# An antibody Fv against a PepSY domain-containing protein

The starting design is an antibody Fv that sits across a helix of its target, a PepSY domain-containing protein, and reaches the neighbouring strands and loops.

Target: MATQKEVLENLVNQDEVLYWAHKNGVNLEAFSGGFYVDHEWQVNIDTEGKIVSVERRLDEPREL

Starting design: VH: DVHLQESGPGLVKPSQSLSLTCYVTGYSDTDLYYETWIRQFPGNKLEWMGYIITSSIIEYNPSLKNRISITRDTSKNQFFLKLNSVTAEDTASYYCAARPVDPEVYMAYWGQGTTLTVSS VL: QIVLTQSPAIMSASPGEKVTLTCSASSTVSSYPIYWYQQKPGSSPKLWIYSTSNLASGVPARFSGSGSGTSYSLTISSLEAEDGASYFCHQSYSGRWTFGGGTKLEIK

In silico complex, binder last:
């Protein structure tokens, strides 16, 4: 059973992320450099739409 | 079997906003689409303007980022272009297009285009 | 961002000639395939060649596409009068569309 990170790391481009999230009901939030997945993973995408890295989302100050 | 058609005013004065509507029929209930605006200038150059997927996933051409807004109305299968602060250089034929997100499908559906003139 | 360059902007040829249209990409970092559109006056662009070398439905067999890296081409083996049109190369992954400036092919 692949982890969500492992699934994301095997995707190639933005189309695959969008398609996978749509089919699996996974939350996506867009930012200028890619997507946050389930508020946990940051998928970084280059200007051609290719995935360049998958990282644990860097913490930002959170409002309570 | 997706069909798109653009609608808009045809003429806009400088410094105003242009607004266009894309009417869509024939979407698959199970698919997701890039709903896209492209324009073609006199002299035939094509420019991708941006897309919307759902109401919250939007990307714009950086050259237009401060002037462009793309929105959609899910209940009516319509999506919209607004371009602010237009000049004569925005005179072009404007197309809407839809492309399934599915990475195994390469079918882009285009509208017929509508000419939009910016003139005093 | 990838820049697609098509030269010349206007090309003339006679029926029966072999014609090759070129498209140069600014970078080889993109692995995305190149697509070609045909556009006649008064009409929207039509997909003509997808994924570098595959003909779209209804495209005559005299058309072919090839290329790799930064150099791509569309070839018409024996030009016919109906082939007069503008041809655009295009890169489209993940909804980010980049177009070449186009080559207008005029039939003598």
């Amino acid at each position: 059973m692949a982890t969500q990170k492992e699934v994301l790391e095997n995707l190639v481009n933005q189309d695959e992320v969008l398609y996978w999230a749509h089919k699996n009901g996974v939350n996506l939030e867009a930012f200028s450099g890619g997507f946050y997945v389930d508020h946990e993973w940051q998928v970084n995408i280059d200007t051609e739409g290719k995935i360049v890295s998958v990282e644990r989302r860097l913490d930002e100050p959170r409002e309570l | 079997d997706v069909h798109l058609q653009e609608s808009g005013p045809g003429l806009v004065k400088p410094s105003q906003s242009l607004s266009l509507t894309c009417y869509v029929t024939g979407y698959s209930d199970t698919d997701l689409y890039y709903e896209t605006w492209i324009r073609q200038f006199p002299g035939n150059k094509l420019e991708w303007m941006g897309y919307i997927i759902t109401s919250s996933i939007i990307e714009y051409n950086p050259s237009l980022k401060n002037r462009i807004s793309i929105t959609r109305d899910t209940s009516k299968n319509q999506f919209f272009l607004k371009l602010n602060s237009v000049t004569a250089e925005d005179t072009a034929s404007y197309y809407c297009a839809a492309r399934p997100v599915d990475p195994e499908v390469y079918m882009a559906y285009w509208g017929q285009g509508t000419t939009l003139t910016v003139s005093s | 961002q990838i820049v697609l360059t098509q030269s010349p902007a206007i090309m003339s040829a006679s029926p029966g000639e072999k014609v090759t249209l070129t498209c140069s990409a600014s970078s080889t970092v993109s692995s995305y395939p190149i697509y070609w559109y045909q556009q006649k006056p008064g009409s929207s662009p039509k997909l003509w060649i997808y994924s570098t070398s595959n003909l779209a439905s209804g495209v005559p067999a005299r058309f072919s596409g090839s290329g790799s890296g930064t150099s791509y081409s569309l070839t018409i083996s024996s030009l016919e009068a109906e082939d007069g049109a503008s041809y655009f190369c295009h890169q489209s992954y993940s909804g980010r569309w980049t177009f070449g400036g186009g080559t207008k092919l005029e039939i003598k």

Numbering is sequential along each chain, rather than following an antibody scheme. All structures and binding changes are computed, not measured.

At the centre, heavy-chain Tyr34 hydrogen-bonds to target Gln14 and Asp15, and heavy-chain Arg99 forms a salt bridge with that aspartate. The heavy-chain loops also cover target Leu18, Tyr19, His22, Ala30 and Phe35. The light chain meets target Gln14 and the loop from Glu48 to Lys50. Each design is built on the best so far, called the template.

## Heavy-chain Y34S/V101Y/P103V

Q: Besides Tyr34, this design replaces Val101, which touches target Asp15, Leu18 and Tyr19, and Pro103, which touches target Glu16 and Tyr19. Does it hold on as well as before?

A: No, it is predicted to hold on far less well. No reliable pose emerges, so the substitutions' separate effects are unknown.

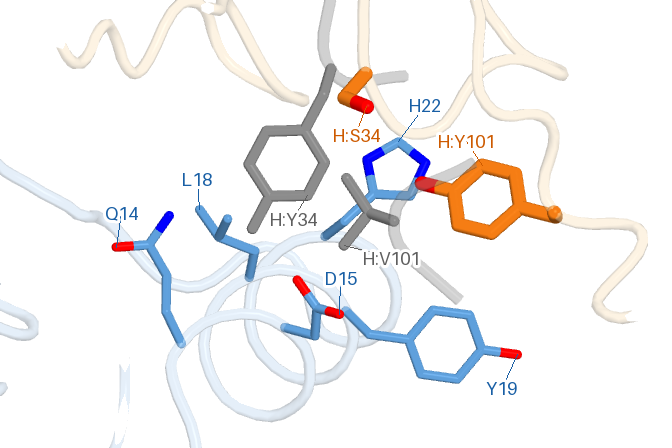
Heavy-chain V101Y and Y34S are overlaid on the earlier pose near target Gln14, Asp15, Leu18 and Tyr19, with old side chains gray, new ones orange and target residues blue. In every panel, a dashed line is a polar contact in that particular model; only those that persist from model to model count as bonds in the text.

## Heavy-chain P100L

Q: Pro100, in CDR-H3, makes no lasting target contact. How does P100L stack up against the template?

A: Far ahead in predicted binding, and it becomes the template. Leucine makes no lasting contact either, and two light-chain hydrogen bonds to target Gln14 disappear. The contacts do not explain the gain; removing proline may let the loop settle more favorably.

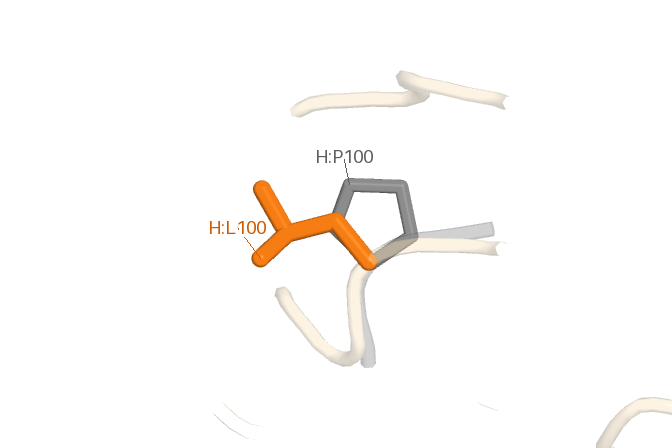
Heavy-chain P100L is shown with no target residue close enough to draw.

## Heavy-chain D102E

Q: Asp102, in CDR-H3, now only grazes target Tyr19. Would you expect D102E to destabilise the complex?

A: Yes, the modelled complex is less stable. The longer glutamate rests against target Tyr19, but light-chain Ser94 loses its packing and backbone hydrogen bond with target Gln14, which may outweigh that gain.

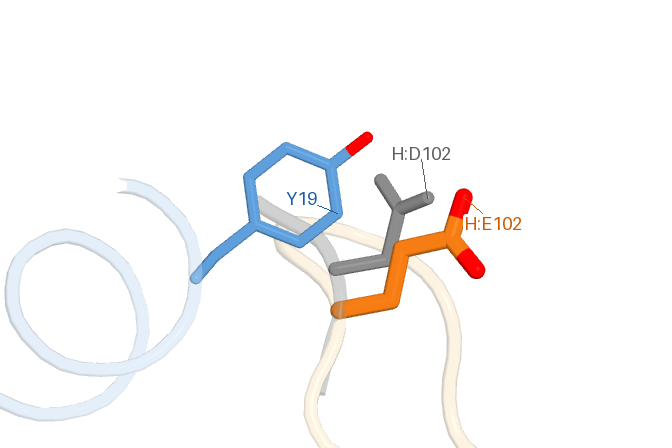
Heavy-chain D102E appears beside target Tyr19.

## Heavy-chain L32P/I57L and light-chain T52A

Q: Heavy-chain Leu32 touches target His22, heavy-chain Ile57 touches target Leu28, Ala30 and Phe35, and light-chain Thr52 has no steady partner. Is it fair to say that this design outperforms the template?

A: No, its predicted binding is far weaker. Pro32 loses the histidine, Leu57 keeps only the phenylalanine, and some CDR-H3 contacts vanish. Proline may distort CDR-H1, though its effect is not isolated.

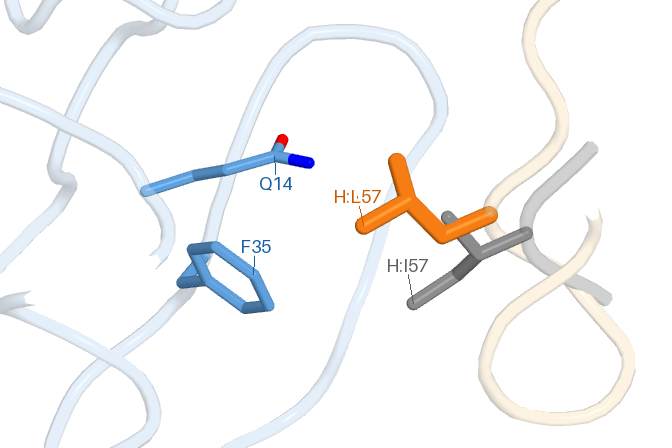
Heavy-chain I57L is shown near target Gln14 and Phe35, with the old binder laid onto the new pose.

## Heavy-chain Y34W/P103Y and light-chain S94T

Q: Heavy-chain Tyr34 bonds to target Gln14 and Asp15, heavy-chain Pro103 meets target Glu16 and Tyr19, and light-chain Ser94 bonds to target Gln14 and Gly49. Is enlarging all three neutral for binding?

A: No, it is predicted to be highly detrimental. The binder cannot be placed with confidence, so crowding is only a possible explanation.

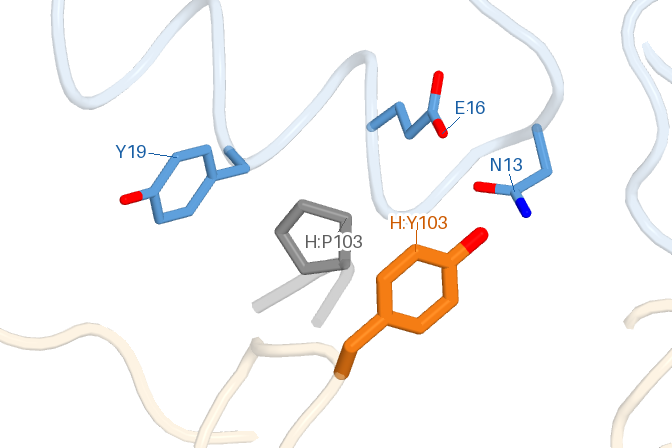
Heavy-chain P103Y is overlaid on the earlier pose near target Asn13, Glu16 and Tyr19.

## Heavy-chain Y34H/Y51S and light-chain Y32S

Q: Both heavy-chain tyrosines hydrogen-bond to target Gln14, while light-chain Tyr32 brushes target Glu48 and Gly49. With smaller residues here, does the design hold on as well?

A: No, its computed hold is much weaker, with no dependable pose. Losing three tyrosines may remove too much interface surface.

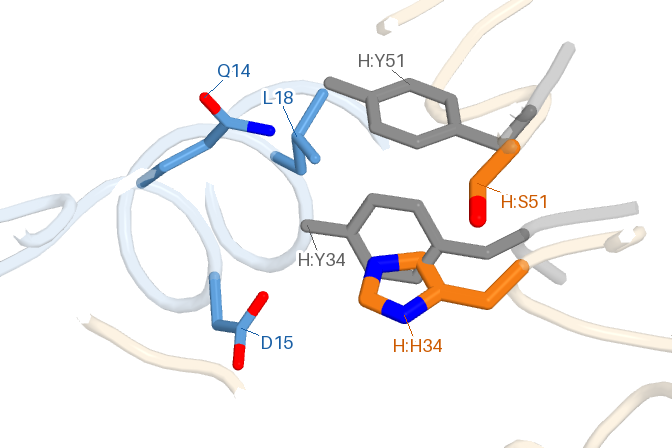
Heavy-chain Y34H and Y51S are overlaid on the earlier pose near target Gln14, Asp15 and Leu18.

## Heavy-chain T30D/S56L/I57L

Q: Thr30 bonds through its backbone to target His22, Ser56 has no steady contact, and Ile57 lies against target Leu28, Ala30 and Phe35. How does this design compare with the template?

A: It is ahead in predicted binding, and all three substitutions carry forward. The Asp30 backbone bonds to target His22 and Lys23. Leu56 reaches target Leu28, Glu29 and Phe35, while Leu57 retains target Ala30 and Phe35. Covering this largely hydrophobic patch plausibly helps, but no single substitution can take the credit.

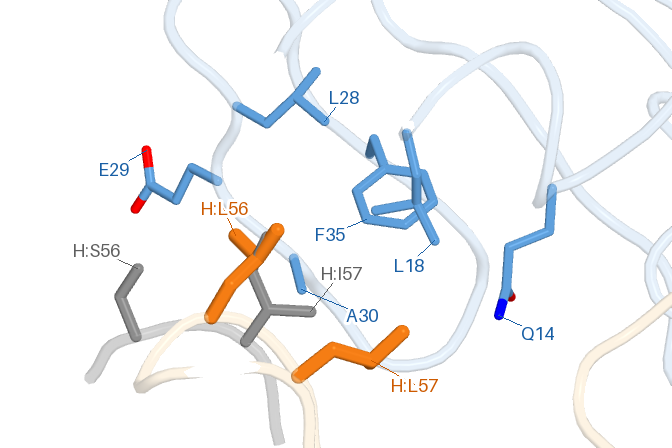
Heavy-chain S56L and I57L appear with target Leu28, Glu29, Ala30 and Phe35.

## Heavy-chain Y51L/L56W and light-chain Y32G

Q: Heavy-chain Tyr51 bonds to target Gln14, heavy-chain Leu56 covers the hydrophobic patch, and light-chain Tyr32 now lacks steady contact. Would these substitutions destabilise the complex?

A: Yes, that is the prediction. Leu51 cannot make the hydrogen bond, and Trp56 touches target Leu18 and Leu28, leaving Glu29 and Phe35. The large ring may fit the patch less well.

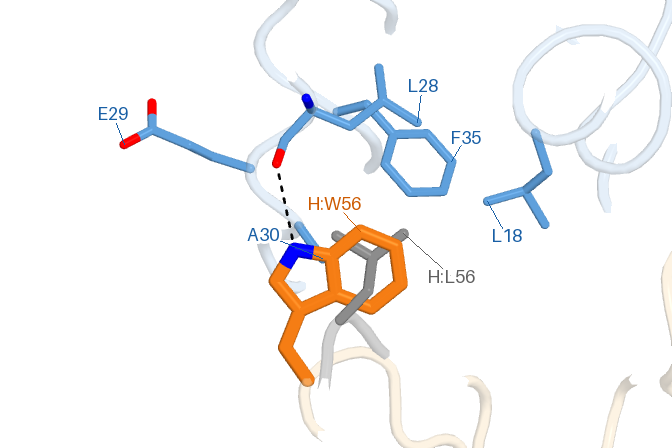
Heavy-chain L56W appears with target Leu18, Leu28, Glu29 and Phe35.

## Heavy-chain Y51D

Q: Here only Tyr51, the CDR-H2 partner of target Gln14, changes. Does Y51D outperform the template?

A: No, predicted binding is on par, and the template stays. The hydrogen bond goes, as does the contact of heavy-chain Leu57 with target Phe35, suggesting that neither is essential.

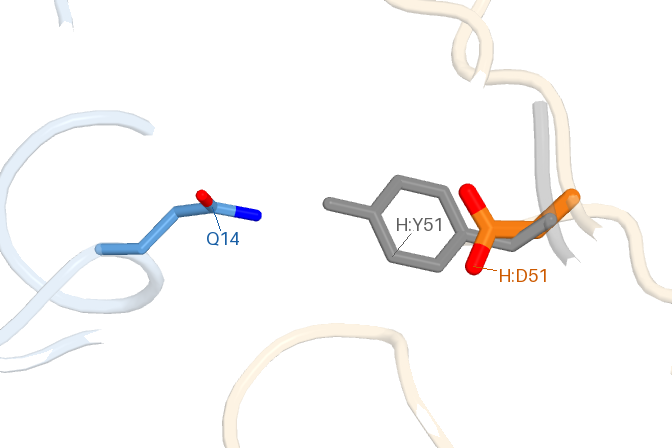
Heavy-chain Y51D is shown with target Gln14.

## Heavy-chain I53M/L56T and light-chain Y93F

Q: Heavy-chain Ile53 rests on target Leu18, heavy-chain Leu56 covers the hydrophobic patch, and light-chain Tyr93 skims target Asn13. Is this combination neutral?

A: No, computed binding falls sharply, and the pose is uncertain. Flexible methionine and small, polar threonine may weaken CDR-H2 packing.

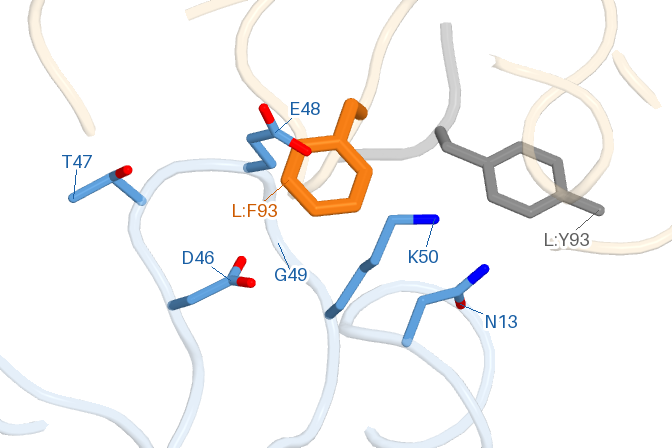
Light-chain Y93F is overlaid on the earlier pose near target Asn13 and Asp46 to Lys50.

## Heavy-chain Y51R

Q: Arginine replaces Tyr51, which hydrogen-bonds to target Gln14. Is the hold as good as before?

A: No, it is predicted to weaken. Arg51 hardly reaches the glutamine, light-chain Ser94 loses its backbone bond to it, and heavy-chain Leu56 leaves target Leu28 and Glu29. Since aspartate is tolerated, arginine's length or positive charge is a likelier cause than the missing tyrosine bond.

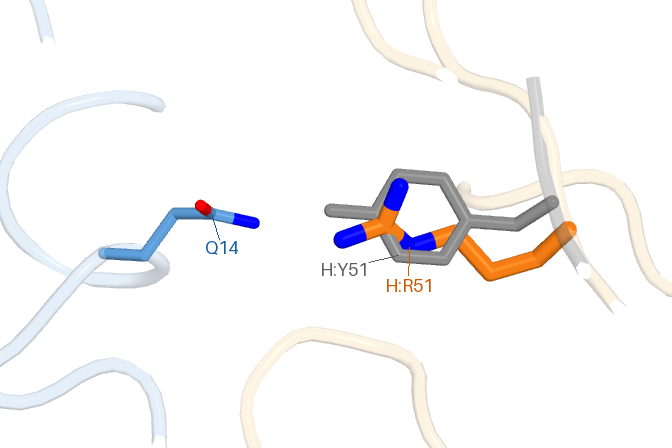
Heavy-chain Y51R is shown with target Gln14.

## Heavy-chain Y34R/P103T and light-chain Y32L

Q: Heavy-chain Tyr34 engages target Gln14, Asp15 and Leu18, heavy-chain Pro103 touches target Tyr19, and light-chain Tyr32 has no steady partner. Where does this design stand against the template?

A: Far behind in predicted binding, with no trustworthy pose. Arginine may be a poor stand-in for the central aromatic ring, even beside an aspartate, but the other substitutions could also contribute.

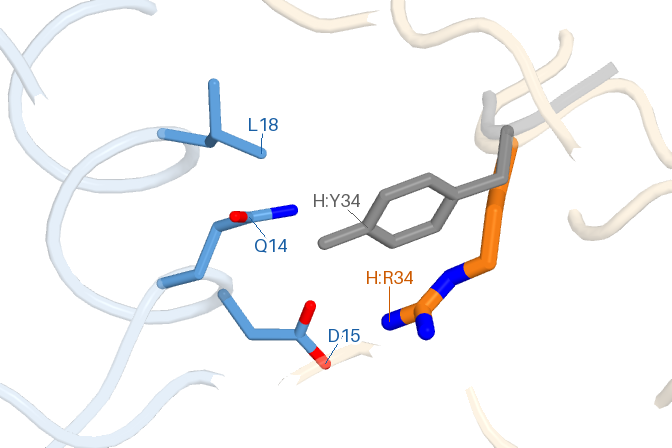
Heavy-chain Y34R is overlaid on the earlier pose near target Gln14, Asp15 and Leu18.

## Heavy-chain L32Y/E59D/D102S

Q: Leu32 lies against target His22, Asp102 lies against target Tyr19, and Glu59 makes no lasting contact. Would you expect this design to form a less stable complex?

A: Yes, it is modelled as less stable, although Tyr32 adds a hydrogen bond to the histidine. Ser102 only grazes target Tyr19, and heavy-chain Leu56 loses target Glu29. The lost packing may cost more than the bond supplies.

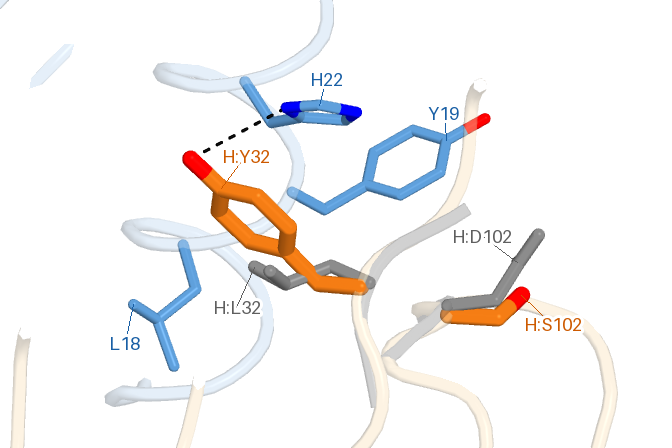
Heavy-chain L32Y and D102S appear with target Leu18, Tyr19 and His22.

## Heavy-chain V101I and light-chain I34L/S92D

Q: Heavy-chain Val101 contacts target Asp15, Leu18 and Tyr19, while light-chain Ile34 and Ser92 have no steady partners. Is it fair to say that this design outperforms the template?

A: Yes, it is predicted to bind better and becomes the template. Ile101 keeps the same partners, and neither light-chain replacement gains any. The extra carbon may fill space against the helix, but the contacts do not reveal which substitution helps.

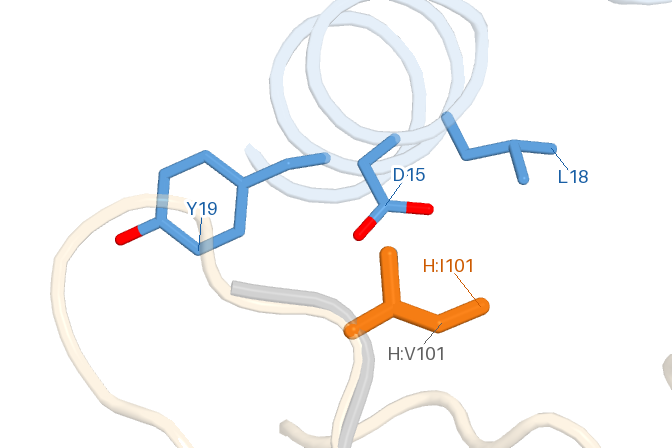
Heavy-chain V101I appears with target Asp15, Leu18 and Tyr19.

## Heavy-chain Y51N/R99K and light-chain S31E

Q: Heavy-chain Tyr51 bonds to target Gln14, heavy-chain Arg99 pairs with target Asp15, and light-chain Ser31 bonds to target Lys50. Is this combination neutral?

A: Yes, roughly neutral in the prediction, so the template stays. Asn51 and Lys99 lose those contacts, and light-chain Asp92 comes near the like-charged target Asp15. Light-chain Glu31 forms a salt bridge with target Lys50, which may offset these costs.

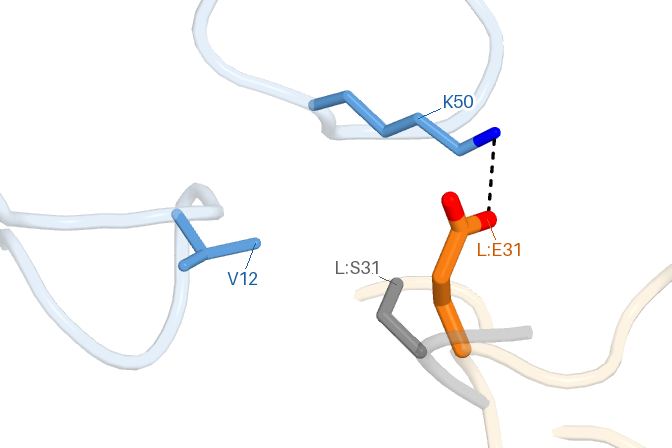
Light-chain S31E appears with target Val12 and Lys50.

## Heavy-chain L32D/L56F/D102G

Q: Leu32 touches target His22, Leu56 covers the hydrophobic patch, and Asp102 touches target Tyr19. Does the design hold on as well with all three replaced?

A: No, its expected hold is far weaker, and no convincing pose is found. Disturbing packing in all three heavy-chain loops at once may be responsible.

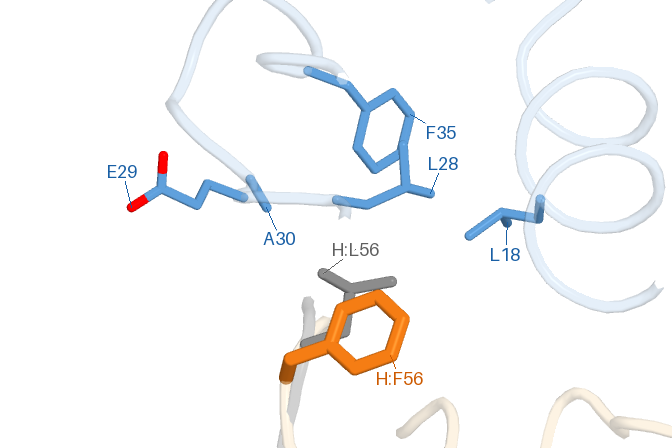
Heavy-chain L56F is overlaid on the earlier pose near target Leu28, Glu29 and Phe35.

## The final design

The best design carries heavy-chain T30D/S56L/I57L/P100L/V101I and light-chain I34L/S92D. It is predicted to bind far better than the starting design, with a confidently modelled interface.

Final design: VH: DVHLQESGPGLVKPSQSLSLTCYVTGYSDDDLYYETWIRQFPGNKLEWMGYIITSLLIEYNPSLKNRISITRDTSKNQFFLKLNSVTAEDTASYYCAARLIDPEVYMAYWGQGTTLTVSS VL: QIVLTQSPAIMSASPGEKVTLTCSASSTVSSYPLYWYQQKPGSSPKLWIYSTSNLASGVPARFSGSGSGTSYSLTISSLEAEDGASYFCHQDYSGRWTFGGGTKLEIK

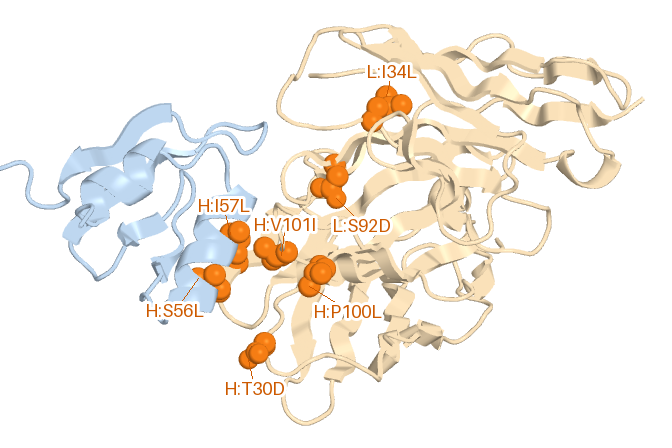
The final complex shows the target in pale blue and the binder in pale orange, with side chains changed from the start as orange spheres.

## What this target wants

Along the target helix, the predictions favor heavy-chain Tyr34, which both packs and hydrogen-bonds, surrounded by nonpolar heavy-chain Leu32, Ile53, Ile101 and Pro103. Heavy-chain Arg99 pairs with target Asp15, and light-chain Ser94 engages target Gln14. On the target strands, they favor leucines at heavy-chain 56 and 57. Most of this evidence comes from combined substitutions. The clearest single gain is leucine instead of proline at heavy-chain 100, which makes no steady target contact.

Heavy-chain 51 can give up its hydrogen bond, but the predictions disfavor arginine there and glutamate in place of heavy-chain Asp102. They also caution against replacing heavy-chain Tyr34, Leu32 or Leu56: every design that does so falls behind, though always alongside other substitutions.